# Minibinder swaps against a Porphyromonas DUF4348 domain

## The tryptophan and its acidic surroundings

The most distinctive residue of this site is a tryptophan set in a run of acidic side chains. It belongs to a DUF4348 domain-containing protein from Porphyromonas, the target of an 82-residue minibinder. Every structure and every change in binding reported here was computed by a model judging predicted interfaces; none was measured.

Target sequence: MRHFLFFGLFLSILFAACNKNNVEEFDLFMKQFNEDLSFQKSRVIFPLKYEGYDIETDSLMLQEIPEEEWEEVDLSWDPSYKTRETDAYDREIIERKDTTIVHFQGVNNGINLEAVFVCKEGKWFLLHLSDRSM

Starting binder sequence: MSFKEFQEKFKKENLEIVKETKEILEELKKKGKLKEKVEKNLKIIESFERFFKQPPYGQKYRAKKLKEFEEEVEEIEKEINS

Modelled complex:
């Protein structure tokens, strides 16, 4: 019994160490992030760094959004968004070692939205949201 | 109703308010009274129009600010038409 316990614990520790590079698939994360609003909030790093135009001054401003001021977002995209009649936009995904950048670029419109996600302990989190849409 | 469908409906409803408010301001502009104030508010309503057309953060906050802006436009309208 004692050798089985040590062997079982050693196997569990060994499997955890072998899975240290096991990162959530970004596409699956994004699907859940966009479909489950409680999950979405749990995967935001607060205070959220937000860049956007101020309504009254029409000036680009950097803000830090606390958790209590969080508003839900929809960052979903499929190819039909590129060709829809209004507010069409394309999506670019830029993968780096510990970050993934999702950029939405308008098709014949001024949409320009960027979301920066960071990987922490194999999980994706929203770190920065930038809306420079014109 | 899904969240995506709610967002599109919310966007559409607020853009209709923006359109109506802009039409009020354009009619007030024709009257020539409080010209600088009316022209300032025509600039601000264009900022609202831009913000609601996009899938950005802060839609509820912007709707709240739009409601406050509508009240301001009503006060201008009263003053011009009094």
């Amino acid at each position: 019994m004692r050798h089985f316990l040590f062997f079982g614990l050693f196997l569990s520790i060994l499997f955890a160490a072998c899975n240290k590079n096991n990162v959530e698939e970004f596409d699956l994360f994004m699907k859940q992030f966009n479909e489950d609003l409680s999950f979405q909030k749990s995967r935001v790093i607060f205070p959220l760094k937000y860049e956007g135009y101020d309504i009254e001054t029409d000036s680009l401003m950097l803000q830090e959004i606390p958790e209590e001021e969080w508003e839900e977002v929809d960052l979903s995209w499929d190819p039909s968004y590129k060709t829809r009649e209004t507010d069409a936009y394309d999506r670019e995904i830029i993968e780096r070692k510990d970050t993934t950048i999702v950029h939405f670029q308008g098709v014949n419109n001024g949409i320009n939205l960027e979301a920066v996600f960071v990987c922490k302990e194999g999980k994706w989190f929203l770190l920065h949201l930038s809306d420079r849409s014109m | 109703m899904s969240f995506k469908e709610f967002q599109e409906k919310f966007k559409k409803e607020n853009l209709e308010i923006v359109k109506e408010t802009k039409e009020i301001l354009e009619e007030l502009k024709k009257k020539g009274k409080l010209k600088e104030k009316v022209e300032k508010n025509l600039k601000i309503i264009e900022s609202f129009e831009r913000f609601f057309k996009q899938p950005p953060y802060g839609q509820k906050y912007r709707a709240k600010k739009l409601k406050e802006f509508e009240e301001e436009v009503e006060e201008i309208e009263k003053e011009i038409n009094s």

The tryptophan is target W70, flanked by E69, E71 and E72, with D74 close behind. In the starting model, binder Y57, on a loop, lay against W70, Y50, I65, E71, V73 and L129 of the target. Binder helix 1 ran beside target E72 to D74, and binder helix 2 faced target I55 and D58.

## Helix 1, helix 2 and the acidic edge

The first mutant combined K4A, E8Q and F48L. In the binder, K4 hydrogen-bonded to target Y81, E8 lightly touched target R84, and F48 lay against target I55. Together, these swaps were expected to lower affinity for the target, so the starting design remained the current lead. The model gave no reliable placement for the mutant, so its contacts cannot explain the result. Losing the lysine's charge and hydrogen bond is one plausible cause.

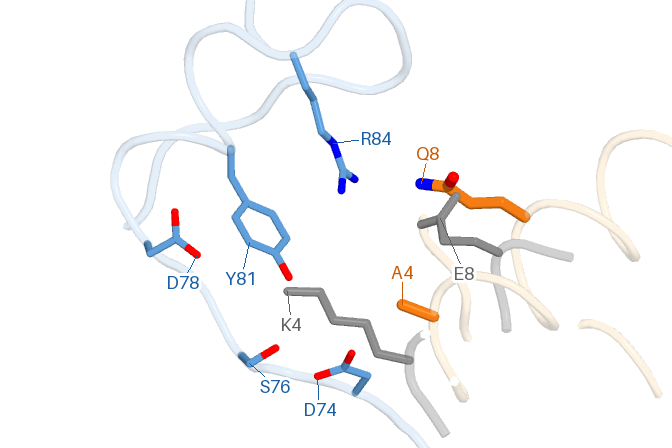
Close-up of K4A and E8Q, with old side chains gray, new ones orange, and target residues D74, S76, D78, Y81 and R84 blue. Throughout, dashed lines are the polar contacts of just the one model drawn; only those that persist from model to model count as bonds in the text.

The next mutant carried F3M, S47R, F51R and K53S. Binder F3 rested on target L37, E72, V73 and D74; S47 lightly touched I55 and D58, K53 lightly touched D87, and F51 had no steady partner. Owing to these swaps, the complex was predicted to strengthen, and the mutant became the current lead. M3 kept the old contacts and added N34. R47 and R51 both formed salt bridges with target D58, and R51 also reached Y53, I55 and the backbone of S133. The new positive charges near an aspartate probably helped, though the four swaps were not separated.

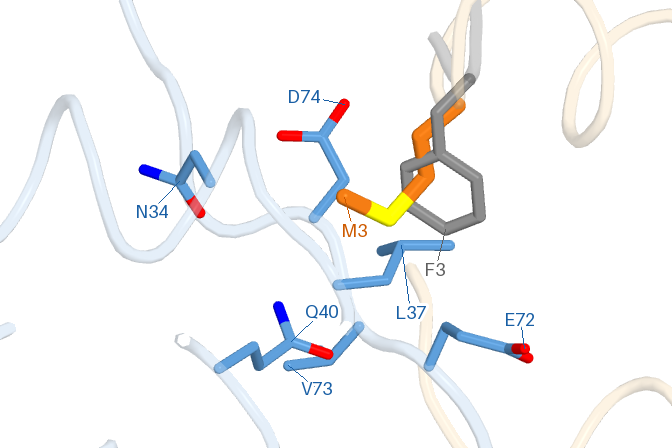
Close-up of F3M with target residues N34, L37, Q40, E72, V73 and D74.

R50V, K60R, Y61L and K65S followed. Binder R50 lightly touched target D58 and M134. K60 paired with E72 and K65 with E56, while the backbones of K60 and Y61 hydrogen-bonded to E71. Variant R50V/K60R/Y61L/K65S, scored against the target: a large predicted loss in affinity. The current lead stood. No dependable pose emerged, but removing two positive charges from an acidic surface may have contributed.

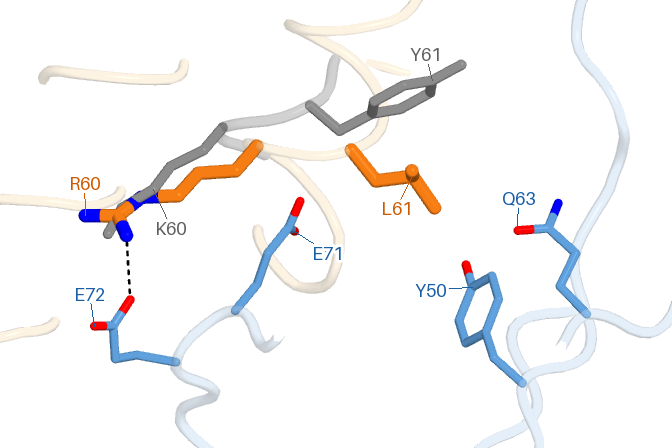
Close-up of K60R and Y61L with target residues Y50, Q63, E71 and E72.

Another mutant joined R47A, R51G, P56I and Y57F. The two arginines held the contacts described above, P56 lightly touched target E72, V73 and D74, and Y57 sat against Y50, W70, E71, V73 and L129. What this mutant did to binding, relative to the current lead, was predicted to be a reduction, and it was set aside. Its pose was again unreliable. The loss of both arginine charges is a likely factor, but the effect of Y57F cannot be isolated.

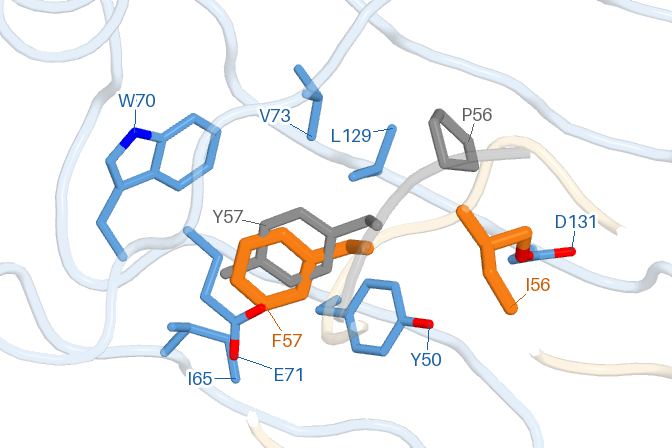
Close-up of Y57F and P56I with target residues Y50, I65, W70, E71, V73, L129 and D131.

## The aromatic loop and the start of helix 1

M3D, S53Y, P56S and Y57W were then combined. Binder M3 covered target N34, L37, E72, V73 and D74; S53 and P56 made only light contacts, and Y57 occupied the W70 surface. The binder bearing these swaps was predicted to engage the target about as tightly as the current lead, which was retained. W57 stayed against Y50, I65, W70, E71 and L129 and hydrogen-bonded to the backbone of E71. D3 kept only L37, and binder K4 lost its hydrogen bonds to S76 and Y81. The retained aromatic surface may have offset losses on helix 1.

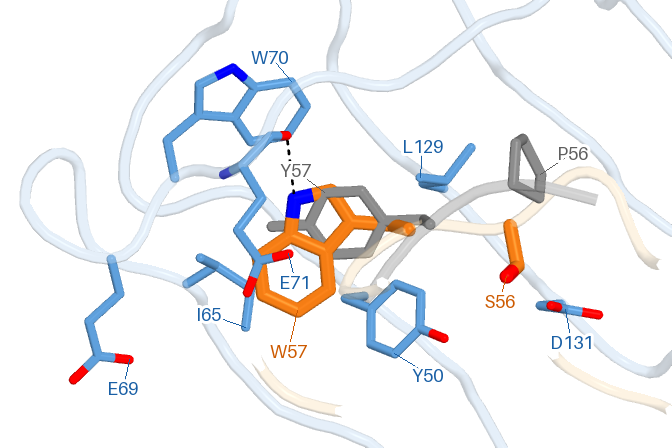
Close-up of Y57W and P56S with target residues Y50, I65, E69, W70, E71, L129 and D131.

K4F, F48I and P55I came next. Binder K4 formed a salt bridge with target D74 and hydrogen bonds to S76 and Y81; F48 lay on I55, and P55 on I111. Together they were expected to lower affinity for the target, and the current lead was unchanged. The model settled on no trustworthy pose. Replacing a charged lysine with phenylalanine beside an aspartate probably cost something, but three swaps were made at once.

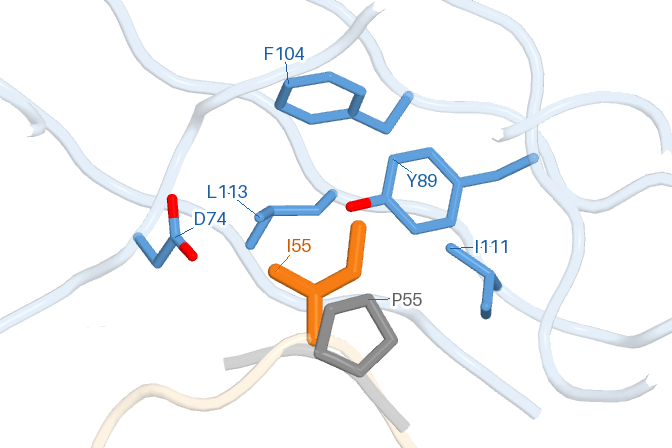
Close-up of P55I with target residues D74, Y89, F104, I111 and L113.

The following mutant held K4R, F6R, I45F and Y61F. Binder K4 had the contacts just listed, F6 and I45 had no steady target partner, and the backbone of Y61 hydrogen-bonded to target E71. Owing to these four swaps, the complex was predicted to strengthen, and they were carried forward. R4 contacted D74 and Y81, hydrogen-bonded to S76 and Y81, and formed a salt bridge with D78. R6 paired with E72, while binder K60 lost its pairing there. F61 kept its backbone bond, and F45 still touched nothing steadily. Added positive charge on helix 1 is the likeliest reason.

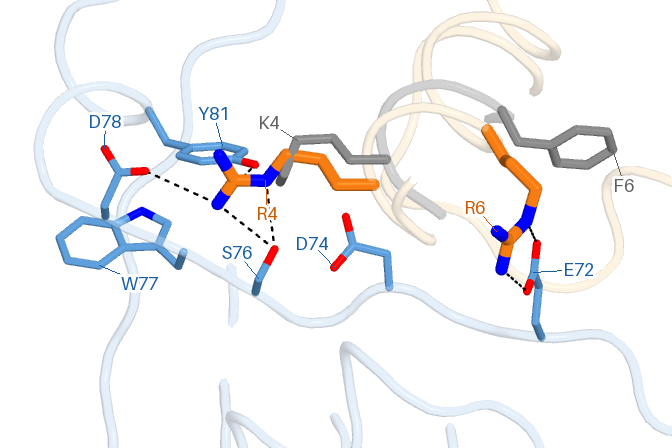
Close-up of K4R and F6R with target residues E72, D74, S76, W77, D78 and Y81.

## The helix 2 end and the D131 surface

Q54L was tested alone. Binder Q54, near the end of helix 2, rested on target S133. Variant Q54L, scored against the target: essentially no predicted change in affinity. The current lead was kept. L54 still met S133 and added I111, a modest nonpolar contact that may simply have balanced the lost polarity.

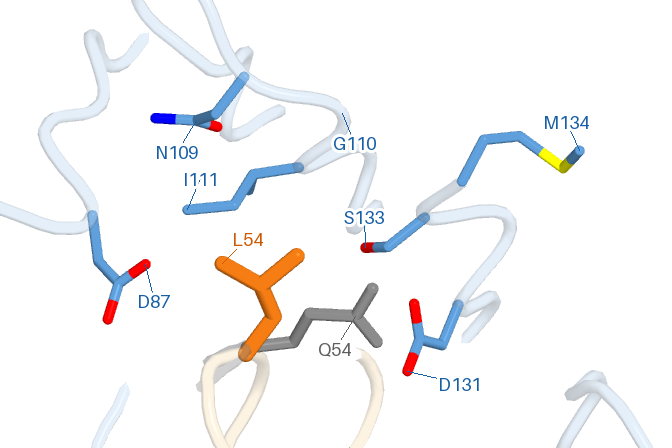
Close-up of Q54L with target residues D87, N109, G110, I111, D131, S133 and M134.

P55D was also a single swap. Binder P55 lay against target Y89 and I111. What P55D did to binding, relative to the current lead, was predicted to be an improvement, and it was adopted. D55 hydrogen-bonded to Y50 and contacted D131, despite the like charge there. The new polar bond may have outweighed that repulsion.

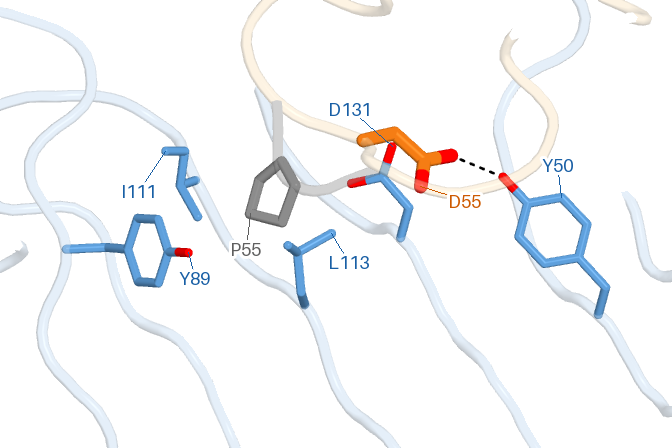
Close-up of P55D with target residues Y50, Y89, I111, L113 and D131.

R4A, R51M and Q59E were combined next. Binder R4 paired with target D74 and D78 and bonded to S76 and Y81. R51 touched Y53 and I55, paired with D131 and bonded to the backbone of S133, while the backbone of Q59 bonded to E71. The binder bearing these swaps was predicted to engage the target far less tightly than the current lead did, and it was dropped. A4 retained only a light touch on D74; M51 kept Y53 and I55 but lost its polar contacts; E59 kept its backbone bond. Losing two arginines from an acidic surface fits the result.

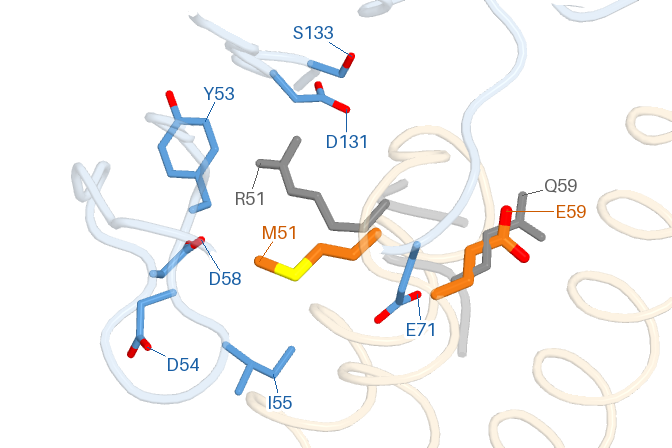
Close-up of R51M and Q59E with target residues Y53, D54, I55, D58, E71, D131 and S133.

R51Y tested that helix 2 position by itself, starting from the same R51 contacts. The swap was expected to lower affinity for the target, so R51 stayed. Y51 still covered Y53 and I55 and hydrogen-bonded to D58 and the backbone of D54, but the salt bridge with D131 and the bond to S133 were gone. The missing positive charge is the probable reason.

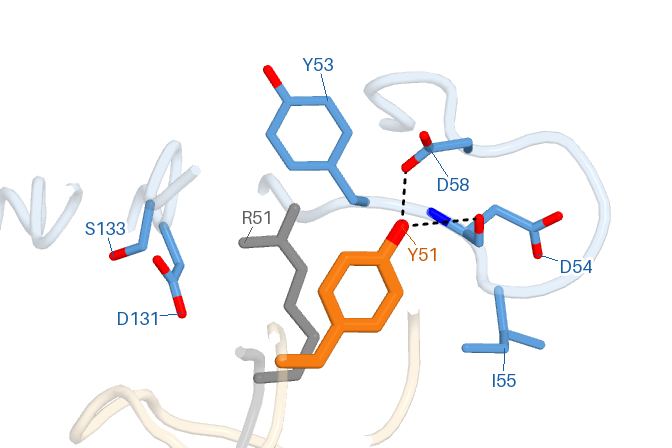
Close-up of R51Y with target residues Y53, D54, I55, D58, D131 and S133.

D55S returned to the loop, where binder D55 hydrogen-bonded to target Y50 and sat close to D131. Owing to D55S, the complex was predicted to strengthen further, and S55 entered the current lead. S55 hydrogen-bonded to D131. Removing a negative charge beside an aspartate, while keeping a polar group, probably explains the gain.

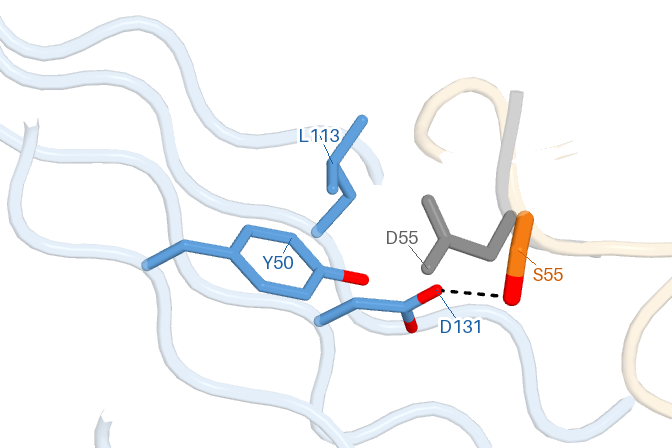
Close-up of D55S with target residues Y50, L113 and D131.

## The aromatic loop and the D58 face

R6H, R47L, P56Y and Y57A formed the next mutant. Binder R6 paired with target E72 and R47 with D58; P56 rested on V73 and L113, and Y57 covered the W70 surface. Variant R6H/R47L/P56Y/Y57A, scored against the target: a large predicted loss in affinity. The current lead was retained. No pose could be relied on, though removing the aromatic ring at 57 probably sacrificed much contact.

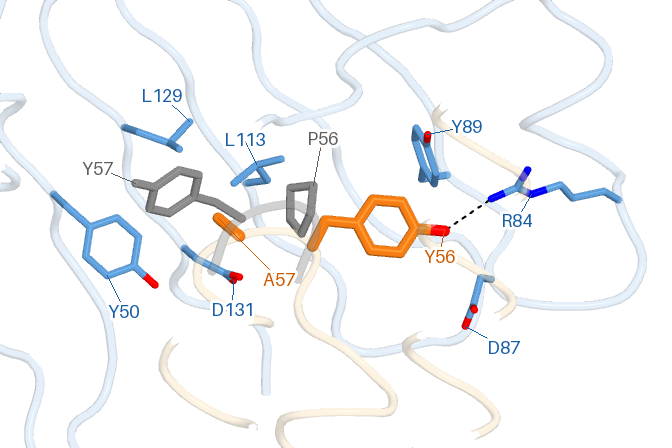
Close-up of Y57A and P56Y with target residues Y50, R84, D87, Y89, L113, L129 and D131.

R47N, Q54N and K60I followed. Binder R47 paired with target D58 and bonded to the backbones of I55 and E56, Q54 lay on I111 and S133, and K60 rested on E71 with a backbone bond there. What these swaps did to binding, relative to the current lead, was predicted to be an improvement, and all three were carried forward. N47 kept D58 and the I55 backbone bond, N54 moved to M134, and I60 made only light contacts. The whole pose shifted: binder F61 now covered W70, while Y57 contacted V73, D74, L75, F104 and L113 and hydrogen-bonded to Y89. That rearrangement may matter more than any one swap, but the contacts do not settle it.

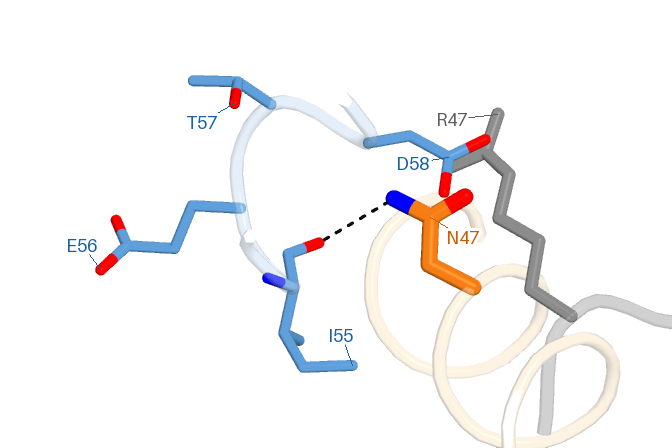
Close-up of R47N with target residues I55, E56, T57 and D58.

I44Y, R51N, Y57K and A63H were made on this shifted pose. Binder I44 lightly touched target I55 and E56, R51 paired with D58, Y57 held the contacts just given, and the backbone of A63 bonded to E71. The binder bearing these swaps was predicted to engage the target far less tightly than the current lead did, and it was rejected. Y44 gained firmer contact with I55 and E56, and K57 gained a salt bridge with D74. However, N51 lost its charge pairing, H63 lost E71, and F61 lost its backbone bond to E71. Those lost polar contacts may have outweighed the gains.

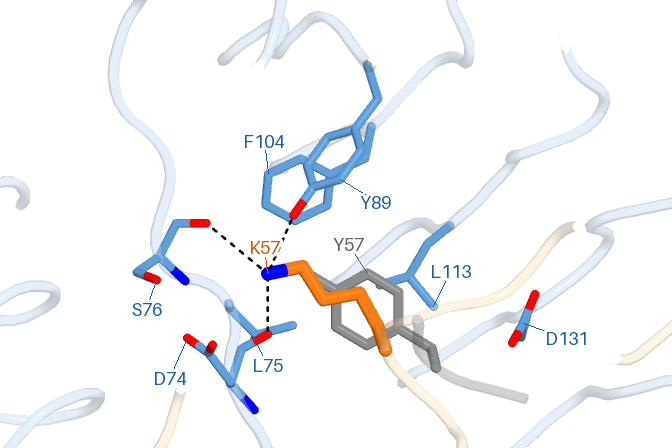
Close-up of Y57K with target residues D74, L75, S76, Y89, F104, L113 and D131.

## Helix 1 against the N34–Q40 helix

M3F was a single swap. Binder M3 lay on target N34, L37, Q40, E72 and D74. M3F was expected to leave affinity for the target about the same, and M3 was kept. F3 gained E35 and D36 but lost Q40, while binder R4 lost some contacts with D74 and Y81. Both side chains are large and nonpolar, which probably makes them near equivalents here.

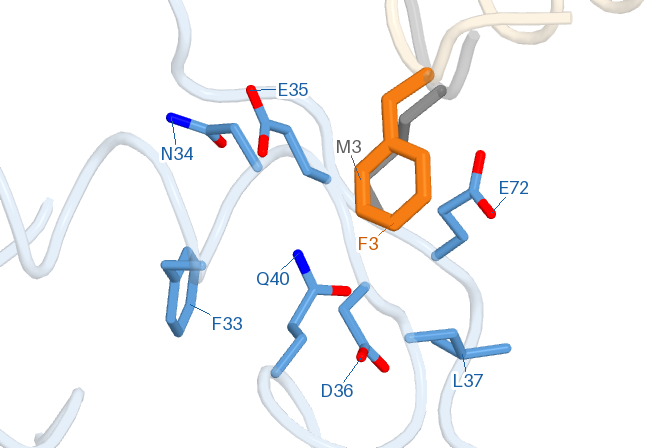
Close-up of M3F with target residues F33, N34, E35, D36, L37, Q40 and E72.

R4K, N47R, R51F and R62M were joined next. Binder R4 paired with target D78 and bonded to Y81, N47 touched D58, R51 paired with D58, and R62 bonded to the backbone of Y53. Owing to these swaps, the complex was predicted to weaken, and the current lead stood. K4 paired with D74 instead of D78, and R47 regained its salt bridge with D58. F51 kept only Y53 and I55, and M62 only its backbone bond to E71. The charge lost at 51 and 62 is a reasonable explanation.

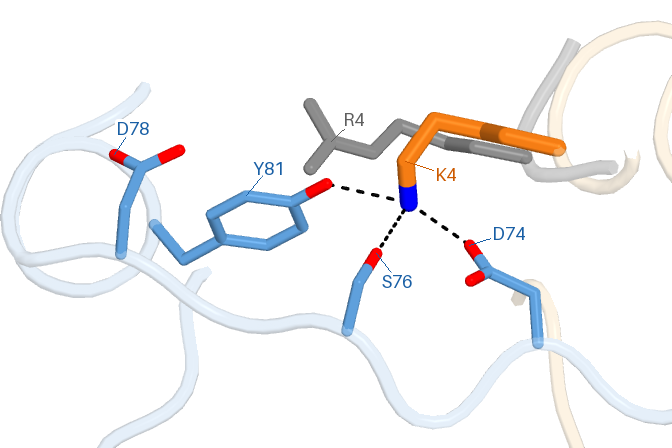
Close-up of R4K with target residues D74, S76, D78 and Y81.

M3Y, R4M, Y57R and F61M made up another mutant. Binder M3, R4 and Y57 had the contacts already described, and F61 covered target L48, Y50, I65, W70, E71, V73 and L129. Variant M3Y/R4M/Y57R/F61M, scored against the target: a large predicted loss in affinity. The current lead was unchanged. Y3 kept only D74, M4 only Y81, and M61 a smaller patch around W70; R57 met Y89 but sat near the like-charged R84. Losing two aromatic side chains probably hurt, though no single swap can be blamed.

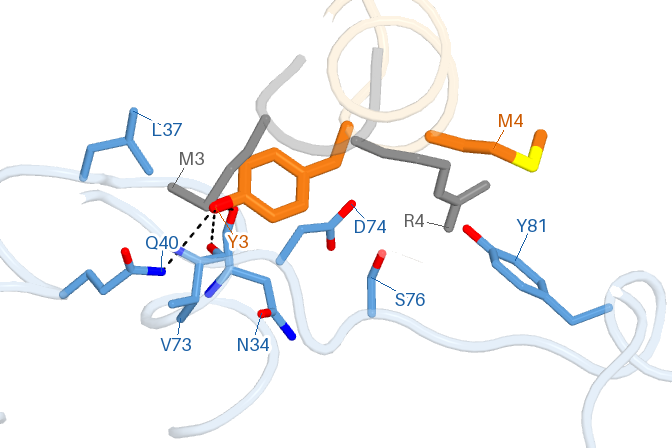
Close-up of M3Y and R4M with target residues N34, L37, Q40, V73, D74, S76 and Y81.

The best design overall was therefore the R47N/Q54N/K60I mutant, with a predicted affinity far better than that of the start.

Final binder sequence: MSMRERQEKFKKENLEIVKETKEILEELKKKGKLKEKVEKNLKIFENFERRFSNSPYGQIFRAKKLKEFEEEVEEIEKEINS

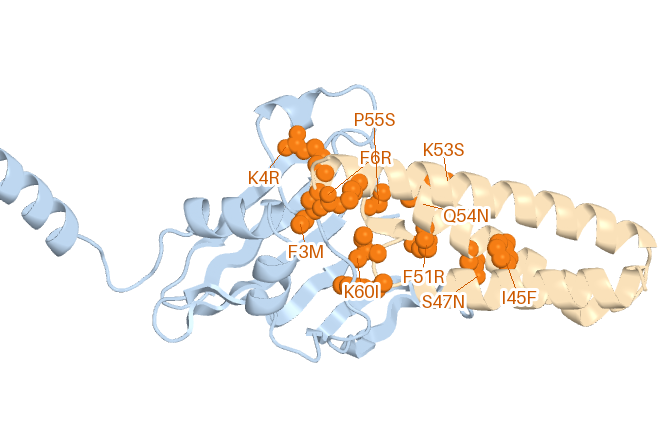
The whole final complex, target pale blue and binder pale orange, with side chains that differ from the start as orange spheres.

## What this target wants from a binder

The predictions favor positive charge facing the target's acidic residues. The firmest case is binder position 51, where arginine reaches D58 or D131: tyrosine lost affinity when tested alone, and glycine, methionine, asparagine and phenylalanine all appeared in weaker mutants. Arginine is also favored at position 4, near D74, D78 and Y81, although every change there came with others.

Positions 57 and 61 appear to need aromatic side chains, with phenylalanine at 61 covering W70 in the final pose. Alanine, lysine and arginine at 57, and leucine and methionine at 61, occurred only in much weaker mutants. Tryptophan at 57 was tolerated in company; phenylalanine there remains unresolved.

At position 55, a small polar serine is favored over aspartate, and aspartate over proline, both from single swaps. Position 3 is more forgiving: methionine and phenylalanine were nearly equal. Position 47 accepted asparagine or arginine in improved mutants, while alanine and leucine appeared only in weaker ones.

The predictions therefore advise against stripping arginines from the acidic edge, trimming the aromatic loop, or placing a negative charge beside D131 when a neutral polar group fits.